Student: A phenylalanine on one of the target's helices meets several binder side chains at once. What surrounds it? The target is a DNA alkylation repair enzyme from the Terrabacteria group, possibly a single domain, and the design is a 94-residue minibinder.

Target: MDTKILLKLLEDQADPAKVPAMEAYMKNKFSLLGVQKPILKKIEREFFKSFIKNPIDWTFVEECWQQPYREFQYIAMDYLDKKKKELRPEDFPKLKELA

Starting binder: MSPEERRMERARRLIKEWEREVEGMPEESRKLLKLLINVIKSMVDKGFDRELITGMARNVKTALIKEAKEKGLPKYVIDFIRRVVRQLEEALSQ

Modelled complex:
């Protein structure tokens, strides 16, 4: 999964006019692109669709975690939720390092 | 103290309680349970928001319950995993 493609999909659906209010509501602790949750979930379903049967893409998860925008960490968390039955104990040090 | 700071302080107290509880367990159970506790602790320490913390805790819970069953670990291990996530969700929801 390519985070550059994901960024473009998110930017196409972002509402930059809402970002100052969304960041103020979160007490300015997070950077946001401005993609609201219902739209974010729709993008996730389409983006994951052809990859969901592949093994866990840890490179994608790590790249999402390094992004400055919080939407990426929510997407990585939602991706892992869909794959949670495939998580193994040896994967958890990777989660600790990300966190 | 802001509401978010109170939520994280409650989570930190729970983490200390969980760490103390697992120290008395057999090594295999303790190592497994520390994986969950350590992910939660790291995210709280790094200032992640409550939605990400609880979402990741649920993901780890599902995997650990599967592993505990496959290893034939005692039921109290599974009960502990469930209780940790429930207590975390309660602490962060208020």
């Amino acid at each position: 999964m390519d985070t550059k493609i994901l960024l473009k999909l998110l930017e196409d659906q972002a509402d930059p006019a809402k970002v100052p209010a969304m960041e103020a509501y979160m007490k300015n602790k997070f950077s946001l692109l401005g993609v609201q949750k219902p739209i974010l979930k729709k993008i996730e379903r389409e983006f994951f669709k052809s990859f969901i049967k592949n093994p866990i893409d840890w490179t994608f998860v790590e790249e999402c975690w390094q992004q400055p925008y919080r939407e990426f960490q929510y997407i990585a968390m939602d991706y892992l939720d869909k794959k949670k039955k495939e998580l193994r104990p040896e994967d958890f040090p990777k989660l600790k390092e990300l966190a | 103290m802001s509401p978010e700071e109170r939520r994280m302080e409650r989570a930190r107290r729970l983490i200390k309680e969980w760490e103390r509880e697992v120290e008395g367990m057999p090594e295999e159970s303790r190592k497994l349970l520390k994986l969950l506790i350590n992910v939660i602790k790291s995210m709280v320490d790094k200032g992640f928001d409550r939605e990400l913390i609880t979402g990741m805790a649920r993901n780890v819970k599902t995997a650990l319950i599967k592993e505990a069953k496959e290893k034939g670990l005692p039921k109290y291990v599974i009960d502990f995993i469930r209780r940790v996530v429930r207590q975390l969700e309660e602490a962060l929801s208020q």

Tutor: That is target F92, which touches L35 on the binder's second helix and V60, A63 and L64 on its third. Earlier in that third helix, the binder lies against target R70, Y74 and M77. All structures and outcomes here are computed predictions, with nothing measured. Each candidate is built from the best design so far, the reference, and compared with it.

Student: What does D49->V do, in the loop before the binder's third helix?

Tutor: It is predicted to bind much more weakly. The aspartate forms a salt bridge with target R70, hydrogen-bonds to Y74 and touches F30. Valine reaches F30 and R70 but can make neither polar bond, and binder E51 also loses its salt bridge to target K37. Those missing bonds probably explain the drop.

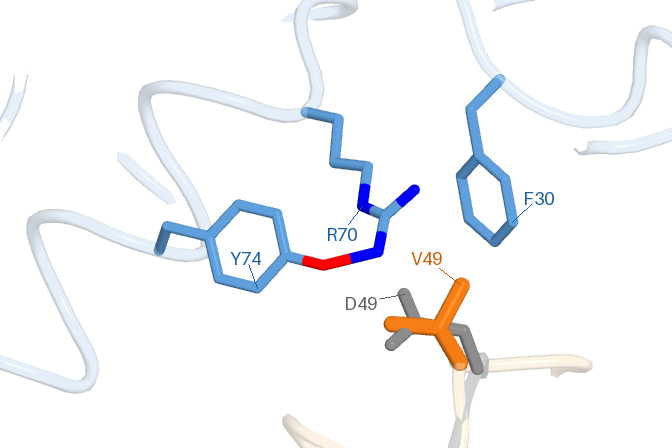
Binder D49->V beside target F30, R70 and Y74, with the old side chain gray, the new one orange and target residues blue. The close-ups each come from a single predicted structure, whose polar contacts are dashed; the text follows the consensus of the predictions, so the two can differ.

Student: And L52->S, on the third helix?

Tutor: That candidate ranks far lower. Leucine rests against target R70, Q73, Y74 and M77, whereas serine reaches only M77, and the binder shifts. A small polar group seems unable to replace leucine's broad nonpolar surface.

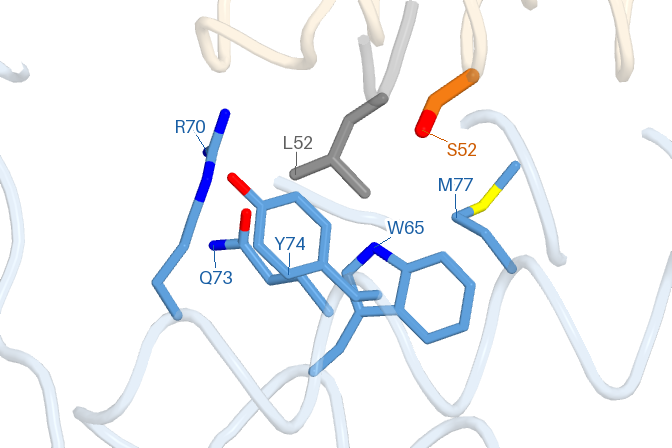
Binder L52->S with target R70, Q73, Y74 and M77.

Student: What about V60->K, further along that helix?

Tutor: A large predicted loss. Valine touches target F92, but the lysine candidate has no reliable placement, so its contacts are unknown. A long, charged side chain is plausibly hard to bury beside that ring.

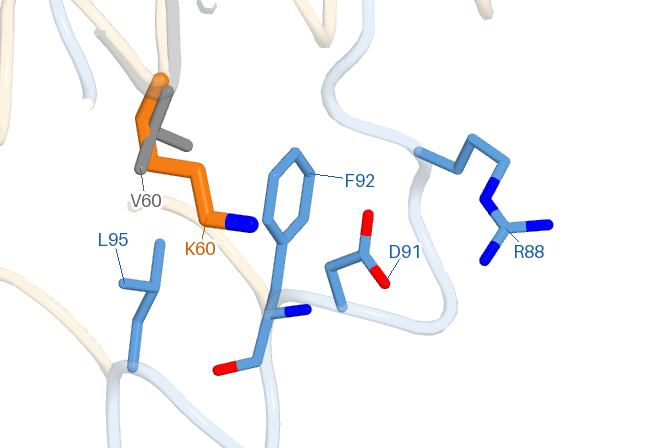
Binder V60->K, overlaid on the reference pose, near target R88, D91, F92 and L95.

Student: Suppose D49->S and L52->D come together?

Tutor: The pair is predicted to be very harmful, and no dependable complex emerges. It removes both the charge that pairs with target R70 and the leucine against Y74 and M77. Either could matter, and their shares cannot be separated.

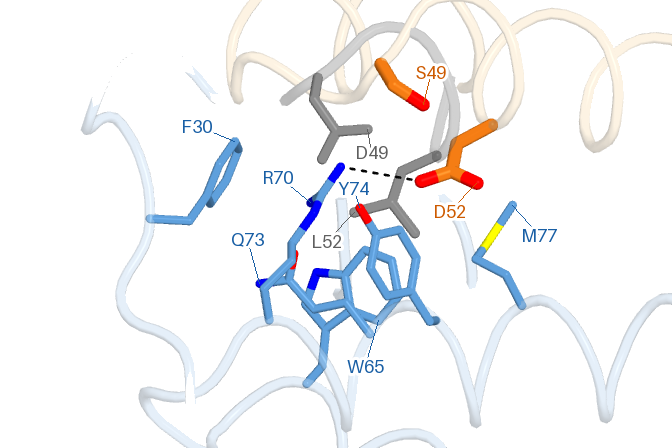
Binder D49->S and L52->D with target F30, R70, Y74 and M77.

Student: How do K46->S and G55->I fare?

Tutor: They rank far below the reference. K46, on the binder's second helix, hydrogen-bonds to the backbone of target A99, while G55, on the third, only grazes target M77. The new arrangement is uncertain. Serine may be too short for that bond, or branched isoleucine may fit poorly, but neither mutation is tested alone.

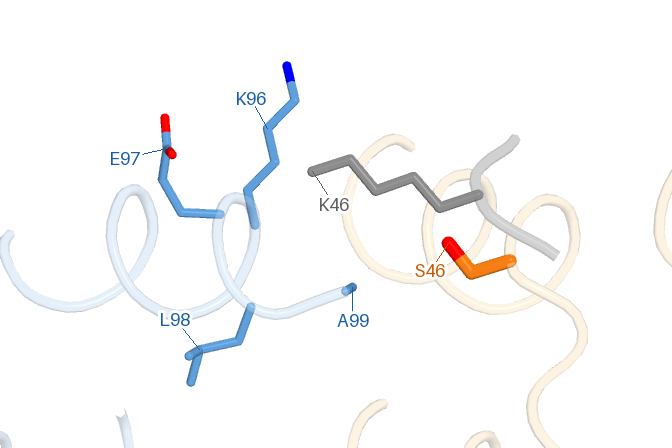
Binder K46->S near target K96, E97, L98 and A99.

Student: What happens with L52->F?

Tutor: Predicted binding is much weaker, and the binder cannot be placed with confidence. Phenylalanine is hydrophobic like leucine, but its rigid ring may not fit among target R70, Q73, Y74 and M77. Taken with serine, this suggests that size and shape matter here.

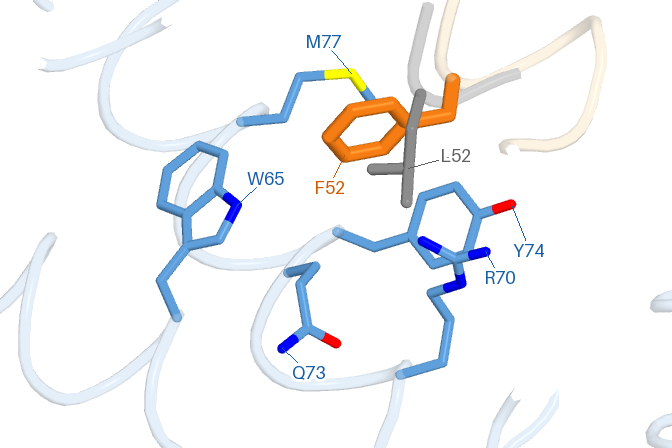
Binder L52->F among target W65, R70, Q73, Y74 and M77.

Student: And L64->W, on the third helix?

Tutor: It ranks about level, so the reference stays. Leucine touches target F92, and tryptophan adds P89. Other contacts come and go, with binder K46 losing its hydrogen bond to target A99. There appears to be room for bulk, without a net benefit.

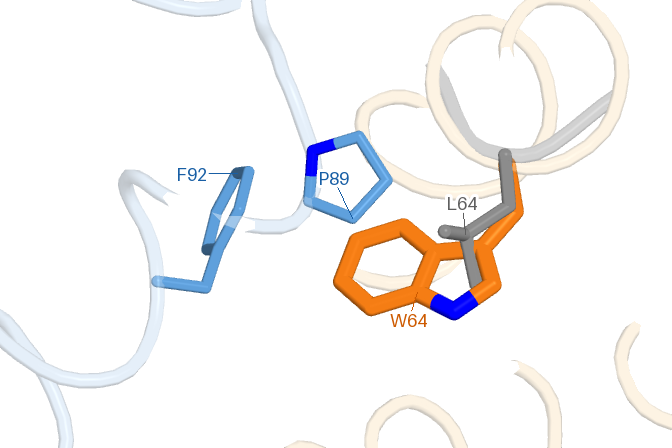
Binder L64->W beside target P89 and F92.

Student: What does G55->Y do?

Tutor: It is predicted to be harmless, though it is not adopted. Where glycine hardly reaches target M77, tyrosine lies against Y74, M77, D78 and D81 and hydrogen-bonds to D78. However, binder D49 loses its bond to target Y74, and binder L52 and M56 lose some packing. The new contacts may simply offset the old.

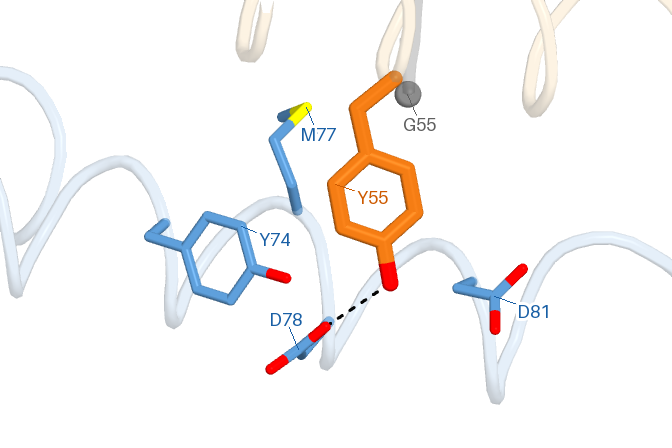
Binder G55->Y with target Y74, M77, D78 and D81.

Student: How about E67->F, late in the third helix?

Tutor: Predicted binding is essentially unchanged, and glutamate stays. Both side chains rest on target P89, while binder K66 loses its hydrogen bond to the backbone of target K85. A ring apparently offers little here that glutamate's carbon chain does not.

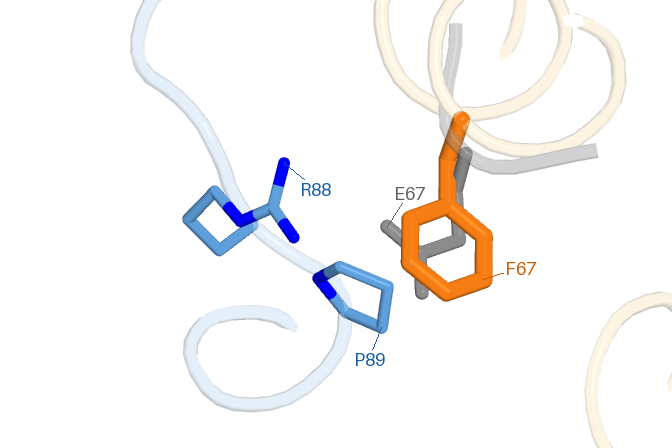
Binder E67->F next to target R88 and P89.

Student: And V60->G?

Tutor: It is predicted to bind more tightly and becomes the reference. Valine sits against target F92, which glycine scarcely reaches. Binder V39 gains contact with target L95, while binder M56 leaves target W65 and binder K66 loses its backbone bond. These contacts do not readily explain the gain. Less bulk might let the helices settle better, which would also fit the lysine result.

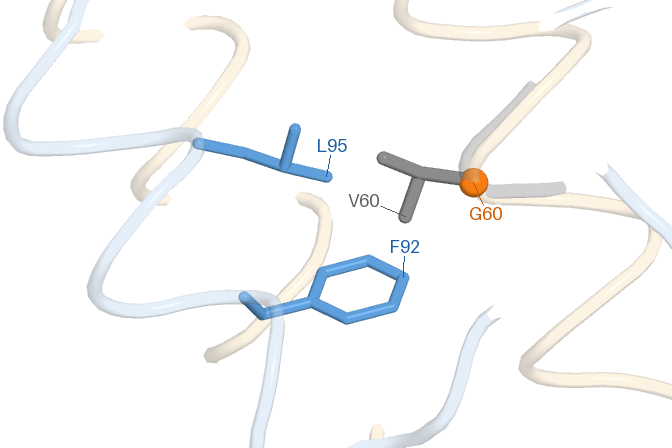
Binder V60->G near target F92 and L95.

Student: With G60 in place, what does A63->K do?

Tutor: It brings a large predicted loss. This third-helix alanine nestles against target L87 and F92, and with lysine there is no trustworthy pose. A nonpolar spot that suits a methyl group probably cannot take that length and charge.

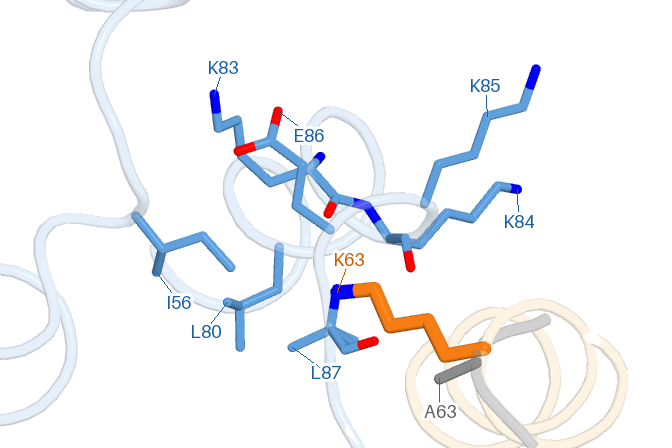
Binder A63->K, overlaid on the reference pose, with target L80, K84, K85 and L87.

Student: What about L64->R with E67->Y?

Tutor: That candidate ranks far lower, with its placement unresolved. The original residues touch target F92 and P89, respectively. Since both positions tolerate a ring in earlier candidates, arginine's charge beside F92 is a reasonable suspect, but the pair does not isolate it.

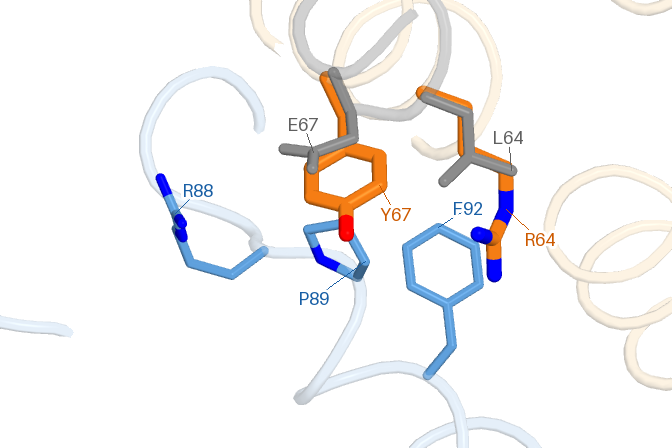
Binder L64->R and E67->Y, overlaid on the reference pose, by target R88, P89 and F92.

Student: On the second helix, what comes of V39->G?

Tutor: It is predicted to be very harmful. Valine contacts target L95 and K96, whereas glycine merely brushes A99, and binder S42 loses its hydrogen bond to the K96 backbone. Lost packing is a likely cause, and glycine may also loosen the helix.

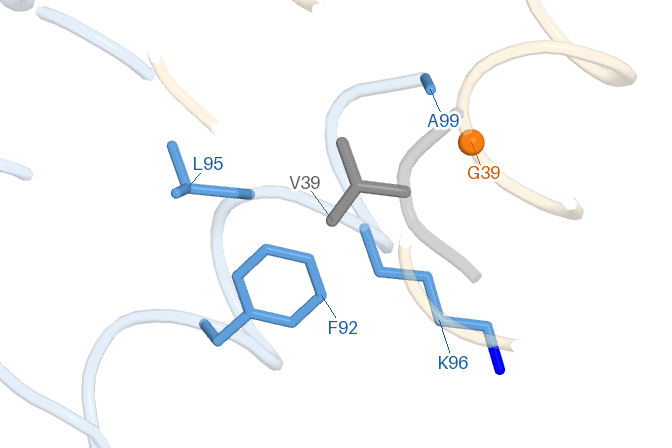
Binder V39->G with target F92, L95, K96 and A99.

Student: And N59->L, in the middle of the third helix?

Tutor: The prediction is neutral, so the reference keeps asparagine, which hydrogen-bonds to the backbone of target M77 and touches D81. Leucine instead lies against M77, L80, D81 and L87. It looks like an even trade of a polar bond for nonpolar contact.

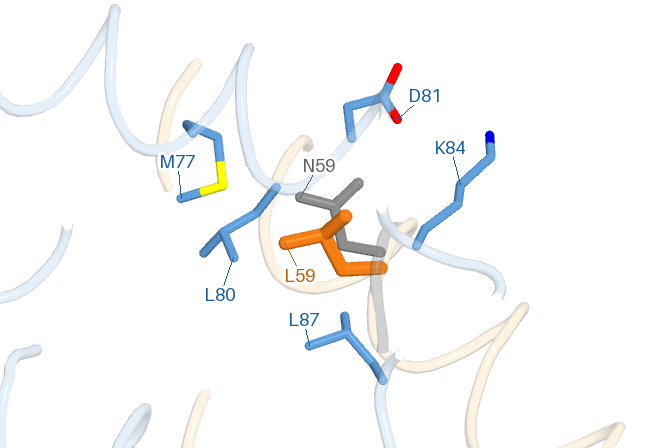
Binder N59->L among target M77, L80, D81 and L87.

Student: What does L35->E do, on the second helix?

Tutor: It gives a predicted gain and joins G60 in the reference. Leucine touches target P89 and F92. Glutamate gives up P89, keeps F92 and forms a salt bridge with K96. Its carbon chain can lie by the ring while its charged tip meets the lysine, which plausibly accounts for the gain.

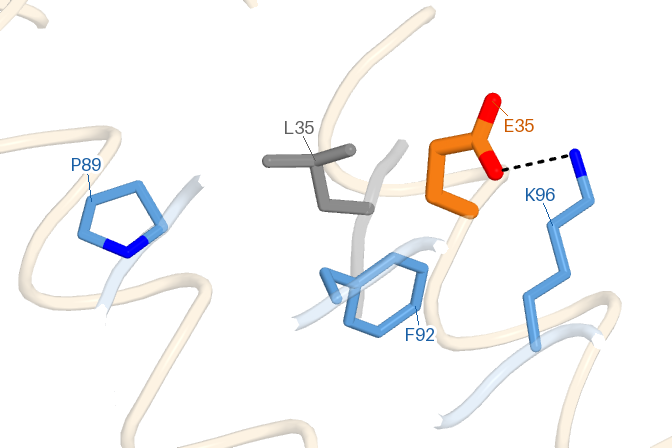
Binder L35->E beside target P89, F92 and K96.

Student: How does V39->D compare?

Tutor: It is predicted to bind far more weakly, with no convincing complex. In this reference, valine sits among target F92, K96 and A99. Despite the nearby lysine, aspartate is probably costly to shield from water there. Like glycine, it removes a nonpolar side chain.

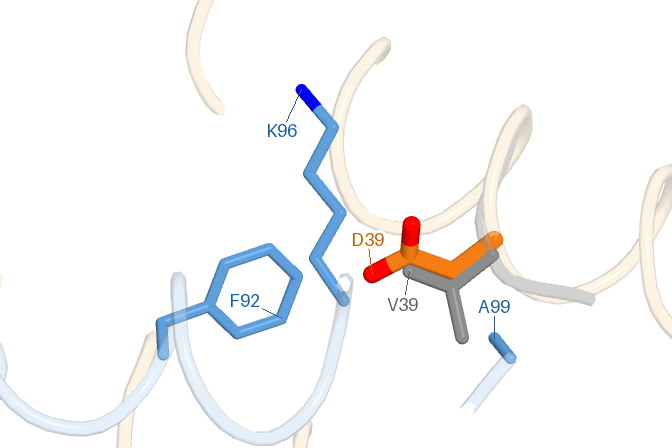
Binder V39->D, overlaid on the reference pose, with target F92, K96 and A99.

Student: And N59->L together with T62->I?

Tutor: The pair ranks higher, and both are kept. Binder position 59 exchanges hydrogen bonds to the backbone of target M77 and D81 for packing against M77 and L87, retaining L80 and L95. One helical turn away, isoleucine touches target K84 and L87, as threonine does. Together they may form a better hydrophobic patch over L87. Neither earns sole credit, since N59->L alone is neutral on an earlier reference and T62->I never appears alone.

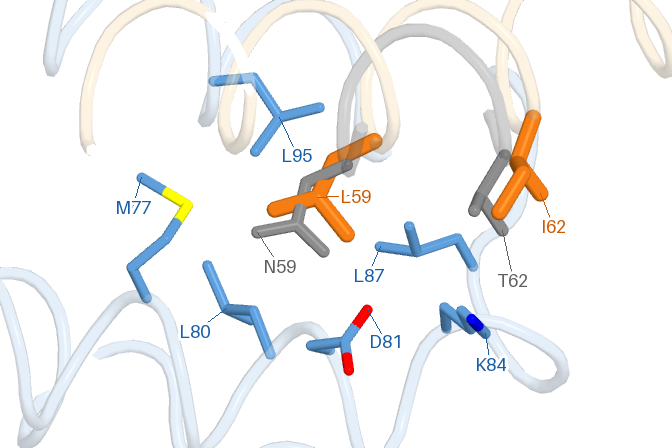
Binder N59->L and T62->I with target M77, L80, K84, L87 and L95.

Student: Which design is best overall?

Tutor: The one carrying L35->E, N59->L, V60->G and T62->I. It is predicted to bind far more tightly than the start, with a confidently modeled interface.

Final binder: MSPEERRMERARRLIKEWEREVEGMPEESRKLLKELINVIKSMVDKGFDRELITGMARLGKIALIKEAKEKGLPKYVIDFIRRVVRQLEEALSQ

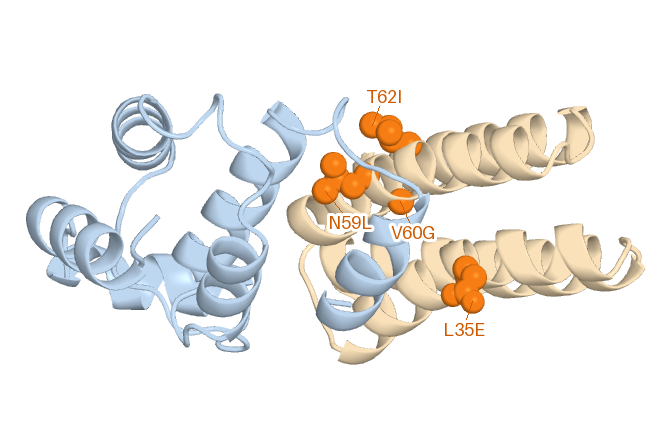
The whole final complex, with the target pale blue, the binder pale orange and side chains that differ from the start as orange spheres.

Student: So what does this target want from a binder?

Tutor: The predictions favor a nonpolar middle flanked by acidic side chains. On one side, binder D49 pairs with target R70 and Y74, and on the other, binder E35 pairs with target K96. Between them, they favor leucine at binder position 52 against target Y74 and M77, valine at 39 near target F92 and A99, and leucine at 59 with isoleucine at 62 over target L87. Small residues suit binder positions 60 and 63, near target F92.

Tyrosine at binder position 55, tryptophan at 64 and phenylalanine at 67 are each tolerated without predicted benefit. The predictions argue against removing the acid at 49, putting serine or phenylalanine at 52, stripping or charging the side chain at 39, and placing lysine at 60 or 63.